# Reading a Minibinder Interface on Endoribonuclease L-PSP

The target is endoribonuclease L-PSP from Desulfovibrionaceae. Its site is a hydrophobic patch on helices, bordered by charged side chains and loops.

Target sequence: MEFINSPECSEVIGPYSHCVKAGNTYYICGQVPFHPVSGQVVGATIKEQAFQTLFNLKLVLDAAGLDITDIAKTTVFLTSMDDFNDFNEVYAEFMGDHRPARLCLGASEIAHGCLLEMDAVAYKE

Starting minibinder, 63 residues: RNYTEENGFRLIKAVVFDDEKDARAYVDKQMKEILRNIDEMQMLLLEENPDGTFTVFIFQKIQ

The two are predicted to dock like this:
């Protein structure tokens, strides 16, 4: 397995990597709406936090040599399902015509009071 | 807080609004444009200023 980390991505502050490549499959760590430099939460609304979270995901994709169209699966946690439609609007713009598998669930709490966290699994031959 | 060139980002636009509603409408419009062109790697930040106005910053990631 290959362990992929980048100084351009949010700081890794625990026992995990930004991305792990196992064969042709890439496992991307949970992304939160942290500023990639300061590490502080960015955005007061779900749309702002989703934007920052997806930007952080793009940083990891770039570090791994992946495109958005290589994403096979996303897993999304929201602290309120009332935020789903607003989240989904931002997510849809990011994905364009791409349609990965998706799980989206409510969670009681996410670290540092974040409104969302999401990870991804990618595949590239 | 702010993206800077030392941190790999260049400020390309800052727009000030008197009203939060107008700032958020601008954010919504710019967010869609940035996401449609995500390979350009632009960032957006909305901040409330001490005087009660709102600034939307747009940054370009330096590759």
């Amino acid at each position: 397995m290959e362990f992929i980390n980048s100084p351009e991505c949010s700081e890794v502050i625990g026992p995990y990597s930004h991305c792990v490549k196992a064969g042709n499959t890439y496992y991307i760590c949970g992304q939160v709406p942290f500023h990639p430099v300061s590490g502080q939460v960015v955005g007061a609304t779900i749309k702002e936090q989703a934007f920052q979270t997806l930007f952080n995901l793009k940083l990891v994709l770039d570090a791994a040599g992946l495109d958005i169209t290589d994403i096979a699966k996303t897993t999304v946690f929201l602290t309120s399902m009332d935020d789903f439609n607003d989240f989904n609007e931002v997510y849809a713009e990011f994905m364009g015509d791409h349609r990965p598998a998706r799980l989206c669930l409510g969670a009681s709490e996410i670290a540092h009071g974040c409104l969302l966290e999401m990870d991804a699994v990618a595949y590239k031959e | 807080r702010n993206y800077t060139e030392e941190n790999g980002f260049r400020l390309i636009k800052a727009v000030v609004f008197d009203d939060e509603k107008d700032a958020r409408a601008y954010v919504d419009k710019q967010m869609k444009e940035i996401l449609r062109n995500i390979d350009e790697m632009q960032m957006l930040l909305l901040e409330e200023n001490p005087d009660g106005t709102f600034t939307v910053f747009i940054f370009q990631k330096i590759q």

Every structure and effect described here comes from computational prediction, not measurement. Each design changes binder residues in the template, the best design so far, and its changes carry forward only if it becomes the new template.

## The hydrophobic patch and its borders

Is the target predicted to be bound less tightly after Phe9 to Met, Met31 to Val and Lys61 to Tyr?

Result: Yes, predicted binding is weaker. Position 9 loses target Pro36 and Phe55, while Val31 retains target Phe51. Tyr61 replaces a salt bridge to target Glu8 with hydrogen bonds. No single change can be blamed.

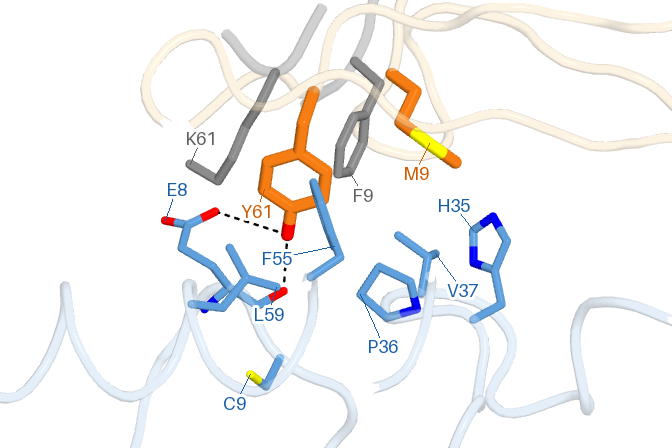
Lys61 to Tyr and Phe9 to Met (old side chains gray, new orange) near target Glu8, Pro36 and Phe55 (blue). Dashes in these pictures mark polar contacts in a single prediction; only those that persist from model to model count as bonds in the text.

Does Met31 to Leu hurt or help predicted binding?

Result: It hurts predicted binding. This helix position still meets target Lys47 and Phe51 but leaves Glu48, and binder Leu44 loses target Phe51. Leucine's shape may fit poorly, though lost contacts alone need not explain the decline.

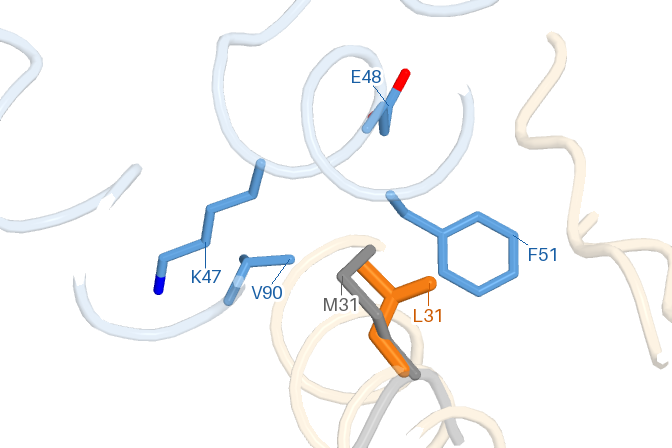
Met31 to Leu beside target Lys47, Glu48 and Phe51.

Met41 to Asn, Met43 to Ala and Leu44 to Ile: keep or toss?

Result: Either; modelled binding is about the same, and the template stays. Loop residue 41 trades packing against target Phe55, Lys58 and Leu59 for hydrogen bonds to Lys58 and Asp62, which may compensate. Ala43 keeps target Phe55 but loses Phe51.

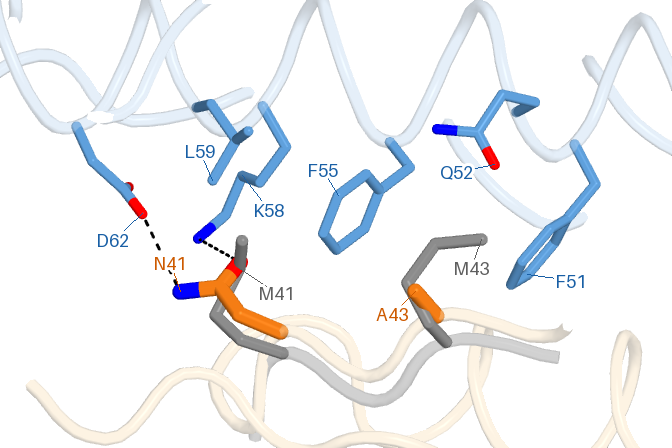
Met41 to Asn and Met43 to Ala near target Phe55, Lys58 and Asp62.

Should we expect looser binding after Arg24 to Lys, Ile34 to Val and Met43 to His?

Result: Yes, far looser in the prediction. Originally, Arg24 pairs with target Glu48, and Ile34 and Met43 lie against target Phe51. Smaller or more polar side chains may cover that ring poorly, but the variant cannot be placed reliably.

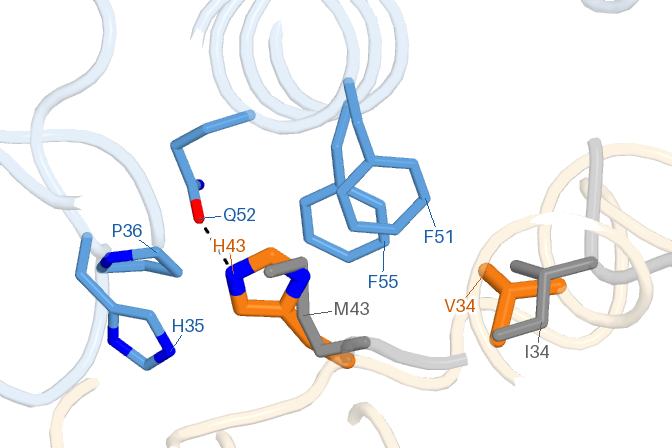
Met43 to His and Ile34 to Val near target Phe51 and Phe55.

Do Asn7 to Phe, Ile34 to Met and Leu45 to Tyr hurt or help?

Result: Neither; computed binding is similar, so the template stands. Positions 7 and 34 keep their target partners, Val37 and Phe51, and position 45 still only grazes target Val42.

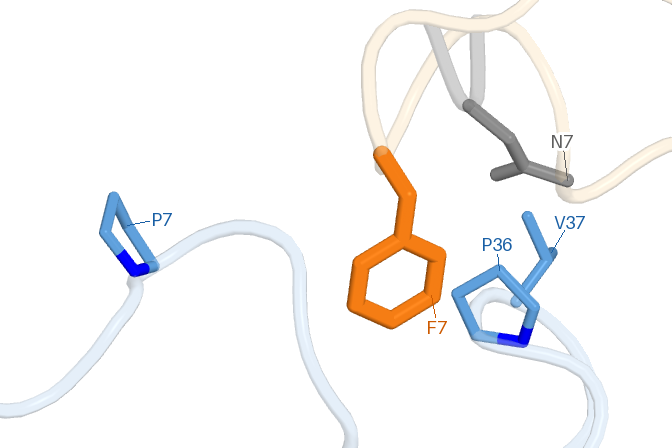
Asn7 to Phe beside target Pro36 and Val37.

Met41 to His, Met43 to Ile and Lys61 to Asp: keep or toss?

Result: Toss; predicted binding worsens greatly. On the third strand, Asp61 puts a negative charge beside target Glu8, probably turning attraction into repulsion. His41 hydrogen-bonds to target Asp62 but gives up methionine's packing, which may also contribute.

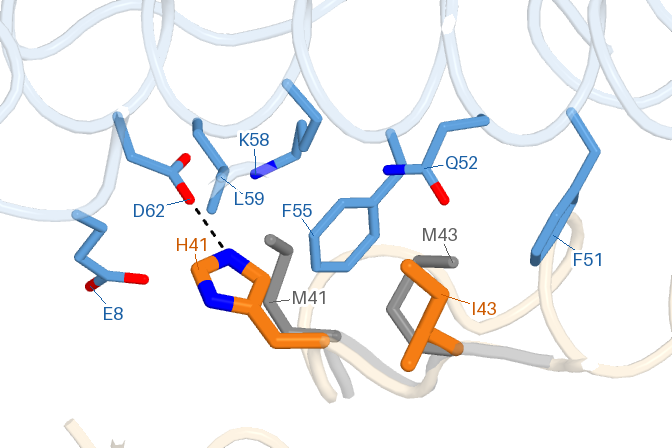
Met41 to His and Met43 to Ile near target Phe51, Phe55 and Asp62.

Will the modelled hold on the target loosen after Phe9 to Glu, Asp28 to Pro and Lys61 to Gly?

Result: Yes, modelled binding is far weaker, and no dependable arrangement emerges. The changes remove a ring that rests on target Pro36 and Phe55, plus salt bridges to target Lys47 and Glu8. Proline may also disrupt the binder's helix.

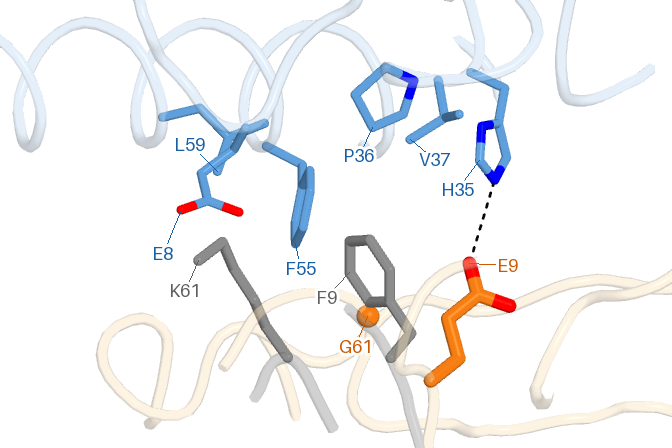
Phe9 to Glu and Lys61 to Gly near target Glu8, Pro36 and Phe55.

## The binder's loops and helix

Does Arg1 to Ser hurt or help?

Result: Neither; expected binding hardly moves, and the template is retained. The terminal arginine only brushes target His35 and Ser38, so serine, with no lasting contact, apparently forfeits little.

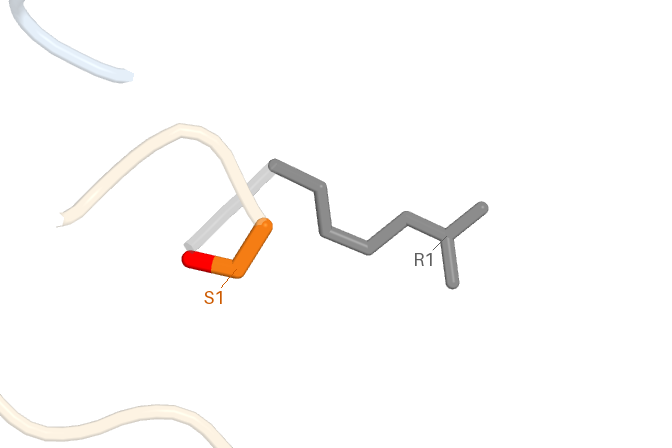
Arg1 to Ser, with no target residue near enough to draw.

Ile38 to Asp: keep or toss?

Result: Either; predicted binding is essentially unaffected, and the template keeps isoleucine. This loop position loses target Lys58 and Phe94, and binder Asp39 loses its salt bridge to that lysine. These contacts seem dispensable here.

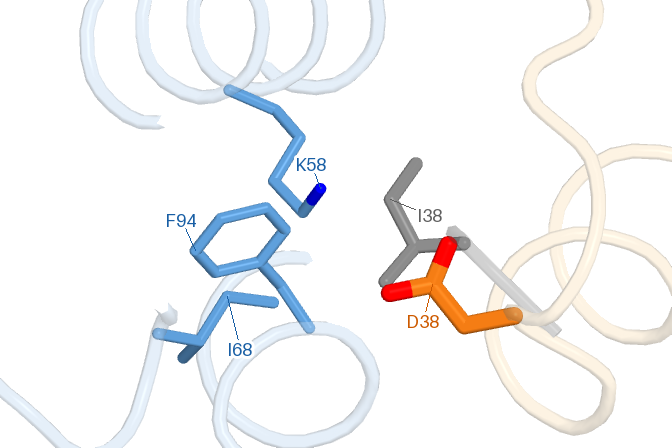
Ile38 to Asp near target Lys58, Ile68 and Phe94.

Is weaker binding expected after Tyr3 to Ser, Ile38 to His and Leu44 to Trp?

Result: Yes, computed binding weakens. Trp44 keeps target Phe51 and adds Glu48 and His35, but position 3 releases target His35 and Gln52. Salt bridges to target Lys47 and Glu89 also disappear, so the losses may outweigh the gains.

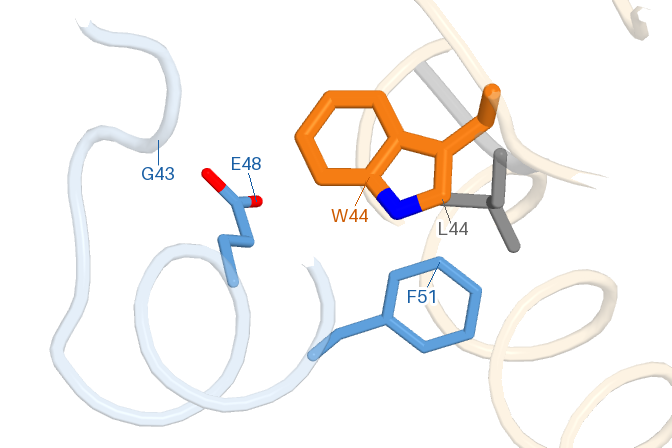
Leu44 to Trp beside target Glu48 and Phe51.

Does Leu35 to Asp hurt or help?

Result: It hurts predicted binding severely. Leucine reaches from the helix to target Phe51, Val90, Glu93 and Phe94. The variant's placement is uncertain, but burying a negative charge among hydrophobic groups, next to a glutamate, is probably costly.

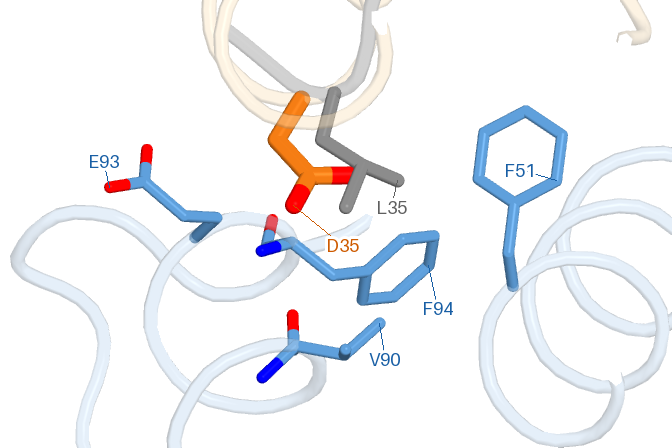
Leu35 to Asp, overlaid on the template's pose, with target Phe51, Val90, Glu93 and Phe94.

Tyr3 to Thr, Arg36 to Ala and Met43 to Ile: keep or toss?

Result: Toss; modelled binding worsens. Position 3 loses target His35 and Gln52, and Ala36 cannot form arginine's salt bridge to target Glu93. Ile43 shifts from target Phe51 toward His35 and Pro36. Any of these could matter.

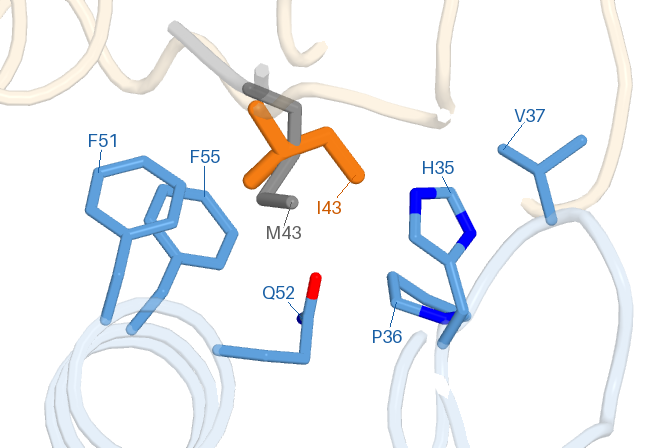
Met43 to Ile among target His35, Pro36, Phe51 and Phe55.

Is the target predicted to be bound less tightly after Asn7 to Pro?

Result: No, more tightly in the prediction, and this becomes the template. Position 7 still touches target Val37, while binder Glu6 replaces Tyr3 against target His35 and hydrogen-bonds to it. Proline restricts the backbone and may favor a useful loop shape.

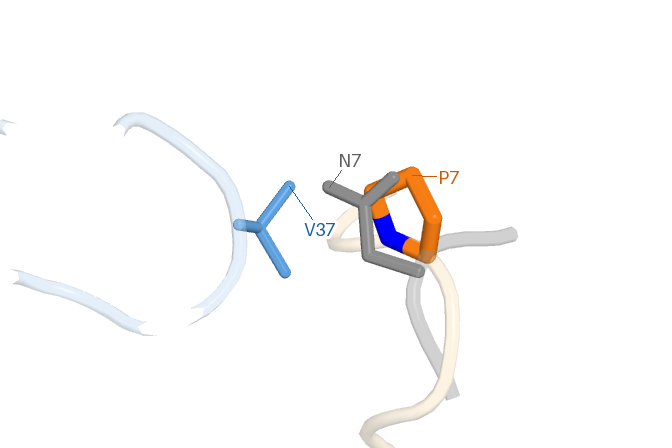
Asn7 to Pro beside target Val37.

Do Glu6 to Val, Pro7 to Asn and Met31 to Ile hurt or help?

Result: They help predicted binding, giving a new template. Position 6 moves from target His35 to Val37, a nonpolar match for valine. The restored Asn7 hydrogen-bonds to the target backbone at Glu8 and Pro36, and binder Phe9 gains target Glu8 and Leu59. Ile31 keeps only target Phe51. A better-seated loop may explain the gain, but no change is isolated.

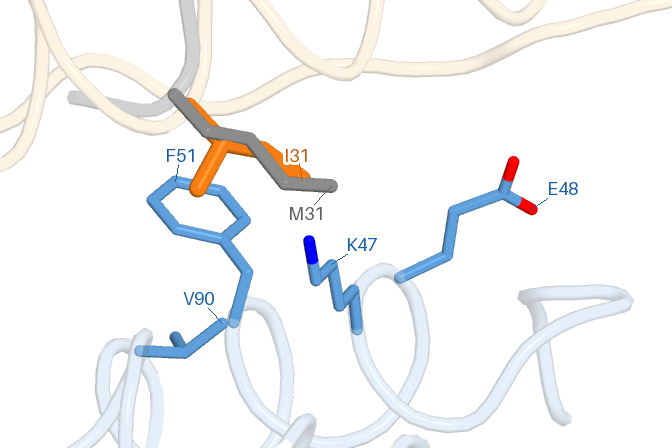
Met31 to Ile near target Lys47, Glu48 and Phe51.

## Contacts across the target's helices and loops

Met41 to Ser: keep or toss?

Result: Toss; computed binding worsens. Methionine lies against target Phe55, Lys58 and Leu59, whereas serine scarcely reaches the surface. Since asparagine is tolerated in an earlier combination, short reach seems a likelier cause than polarity alone.

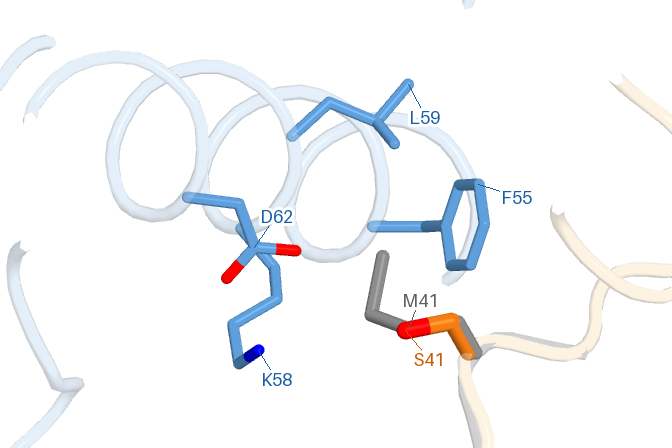
Met41 to Ser near target Phe55, Lys58 and Leu59.

Should we expect looser binding after Asn7 to Trp, Ile31 to Glu and Phe59 to Ile?

Result: Yes, predicted binding is much looser, with no trustworthy placement. The changes replace the asparagine bonded to the target backbone, introduce charge where Ile31 meets target Phe51, and remove a ring from target His35 and Val37. Their separate costs are unknown.

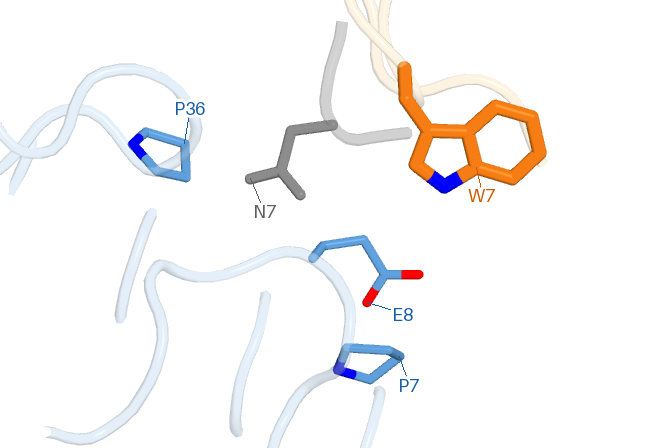
Asn7 to Trp near target Pro7, Glu8 and Pro36.

Do Lys32 to Ile, Asp39 to Asn and Leu45 to Phe hurt or help?

Result: They hurt modelled binding. Position 32 loses its salt bridge to target Glu89, and position 39's bridge to target Lys58 becomes a hydrogen bond. Phe45 moves from target His35 and Ser38 to Val42, while binder Asn7 loses its bonds to the target backbone. Weaker polar anchoring may be responsible.

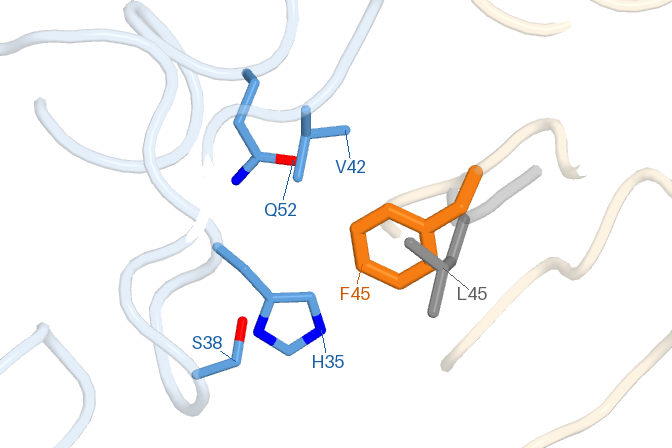
Leu45 to Phe near target His35, Ser38 and Val42.

Arg24 to His, Leu35 to Tyr and Ile38 to Trp: keep or toss?

Result: Toss; expected binding worsens. Tyr35 adds target Val90, and Trp38 adds target Phe55 and Phe94. However, salt bridges to target Glu48 and Glu93 vanish, and binder Met41 and Met43 lose some packing. The larger rings may displace their neighbors.

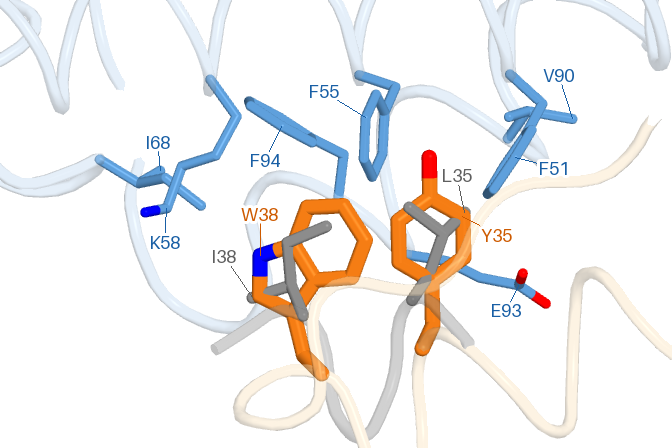
Leu35 to Tyr and Ile38 to Trp near target Phe51, Phe55, Val90 and Phe94.

## The whole interface

The best design overall: RNYTEVNGFRLIKAVVFDDEKDARAYVDKQIKEILRNIDEMQMLLLEENPDGTFTVFIFQKIQ

It differs from the start by Glu6 to Val and Met31 to Ile, with far better predicted binding and a confidently modelled interface.

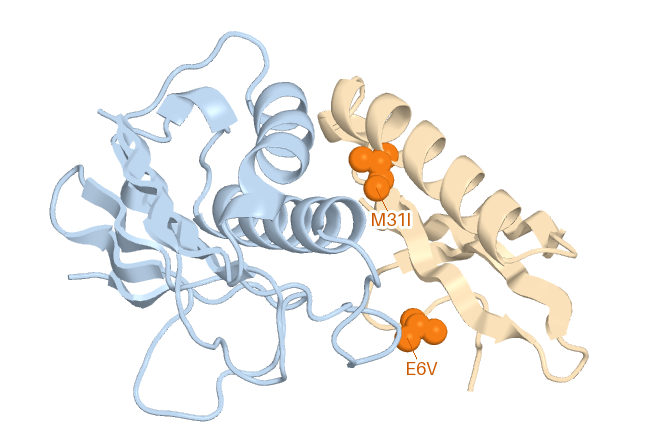
The final complex, target pale blue and binder pale orange, with side chains that differ from the start as orange spheres.

The predictions favor hydrophobic cover for target Phe51, Phe55 and Phe94, supplied by binder Phe9, Ile31, Ile34, Leu35, Met41 and Met43. Single changes support leucine over aspartate at 35 and methionine over serine at 41. Shape seems important at 31, where isoleucine appears in the best design but leucine fares worse than methionine.

Around this core, the favored design sets Val6 against target Val37 and Asn7 against the target backbone. Binder Arg24, Lys32, Arg36 and Lys61 face acidic target residues, and binder Asp39 faces target Lys58. Binder positions 1 and 38 each tolerate a small polar replacement. The predictions argue against charge in the hydrophobic center and, less certainly because the changes come in groups, against stripping several salt bridges, placing an acid beside target Glu8, or adding bulk at the expense of neighboring contacts.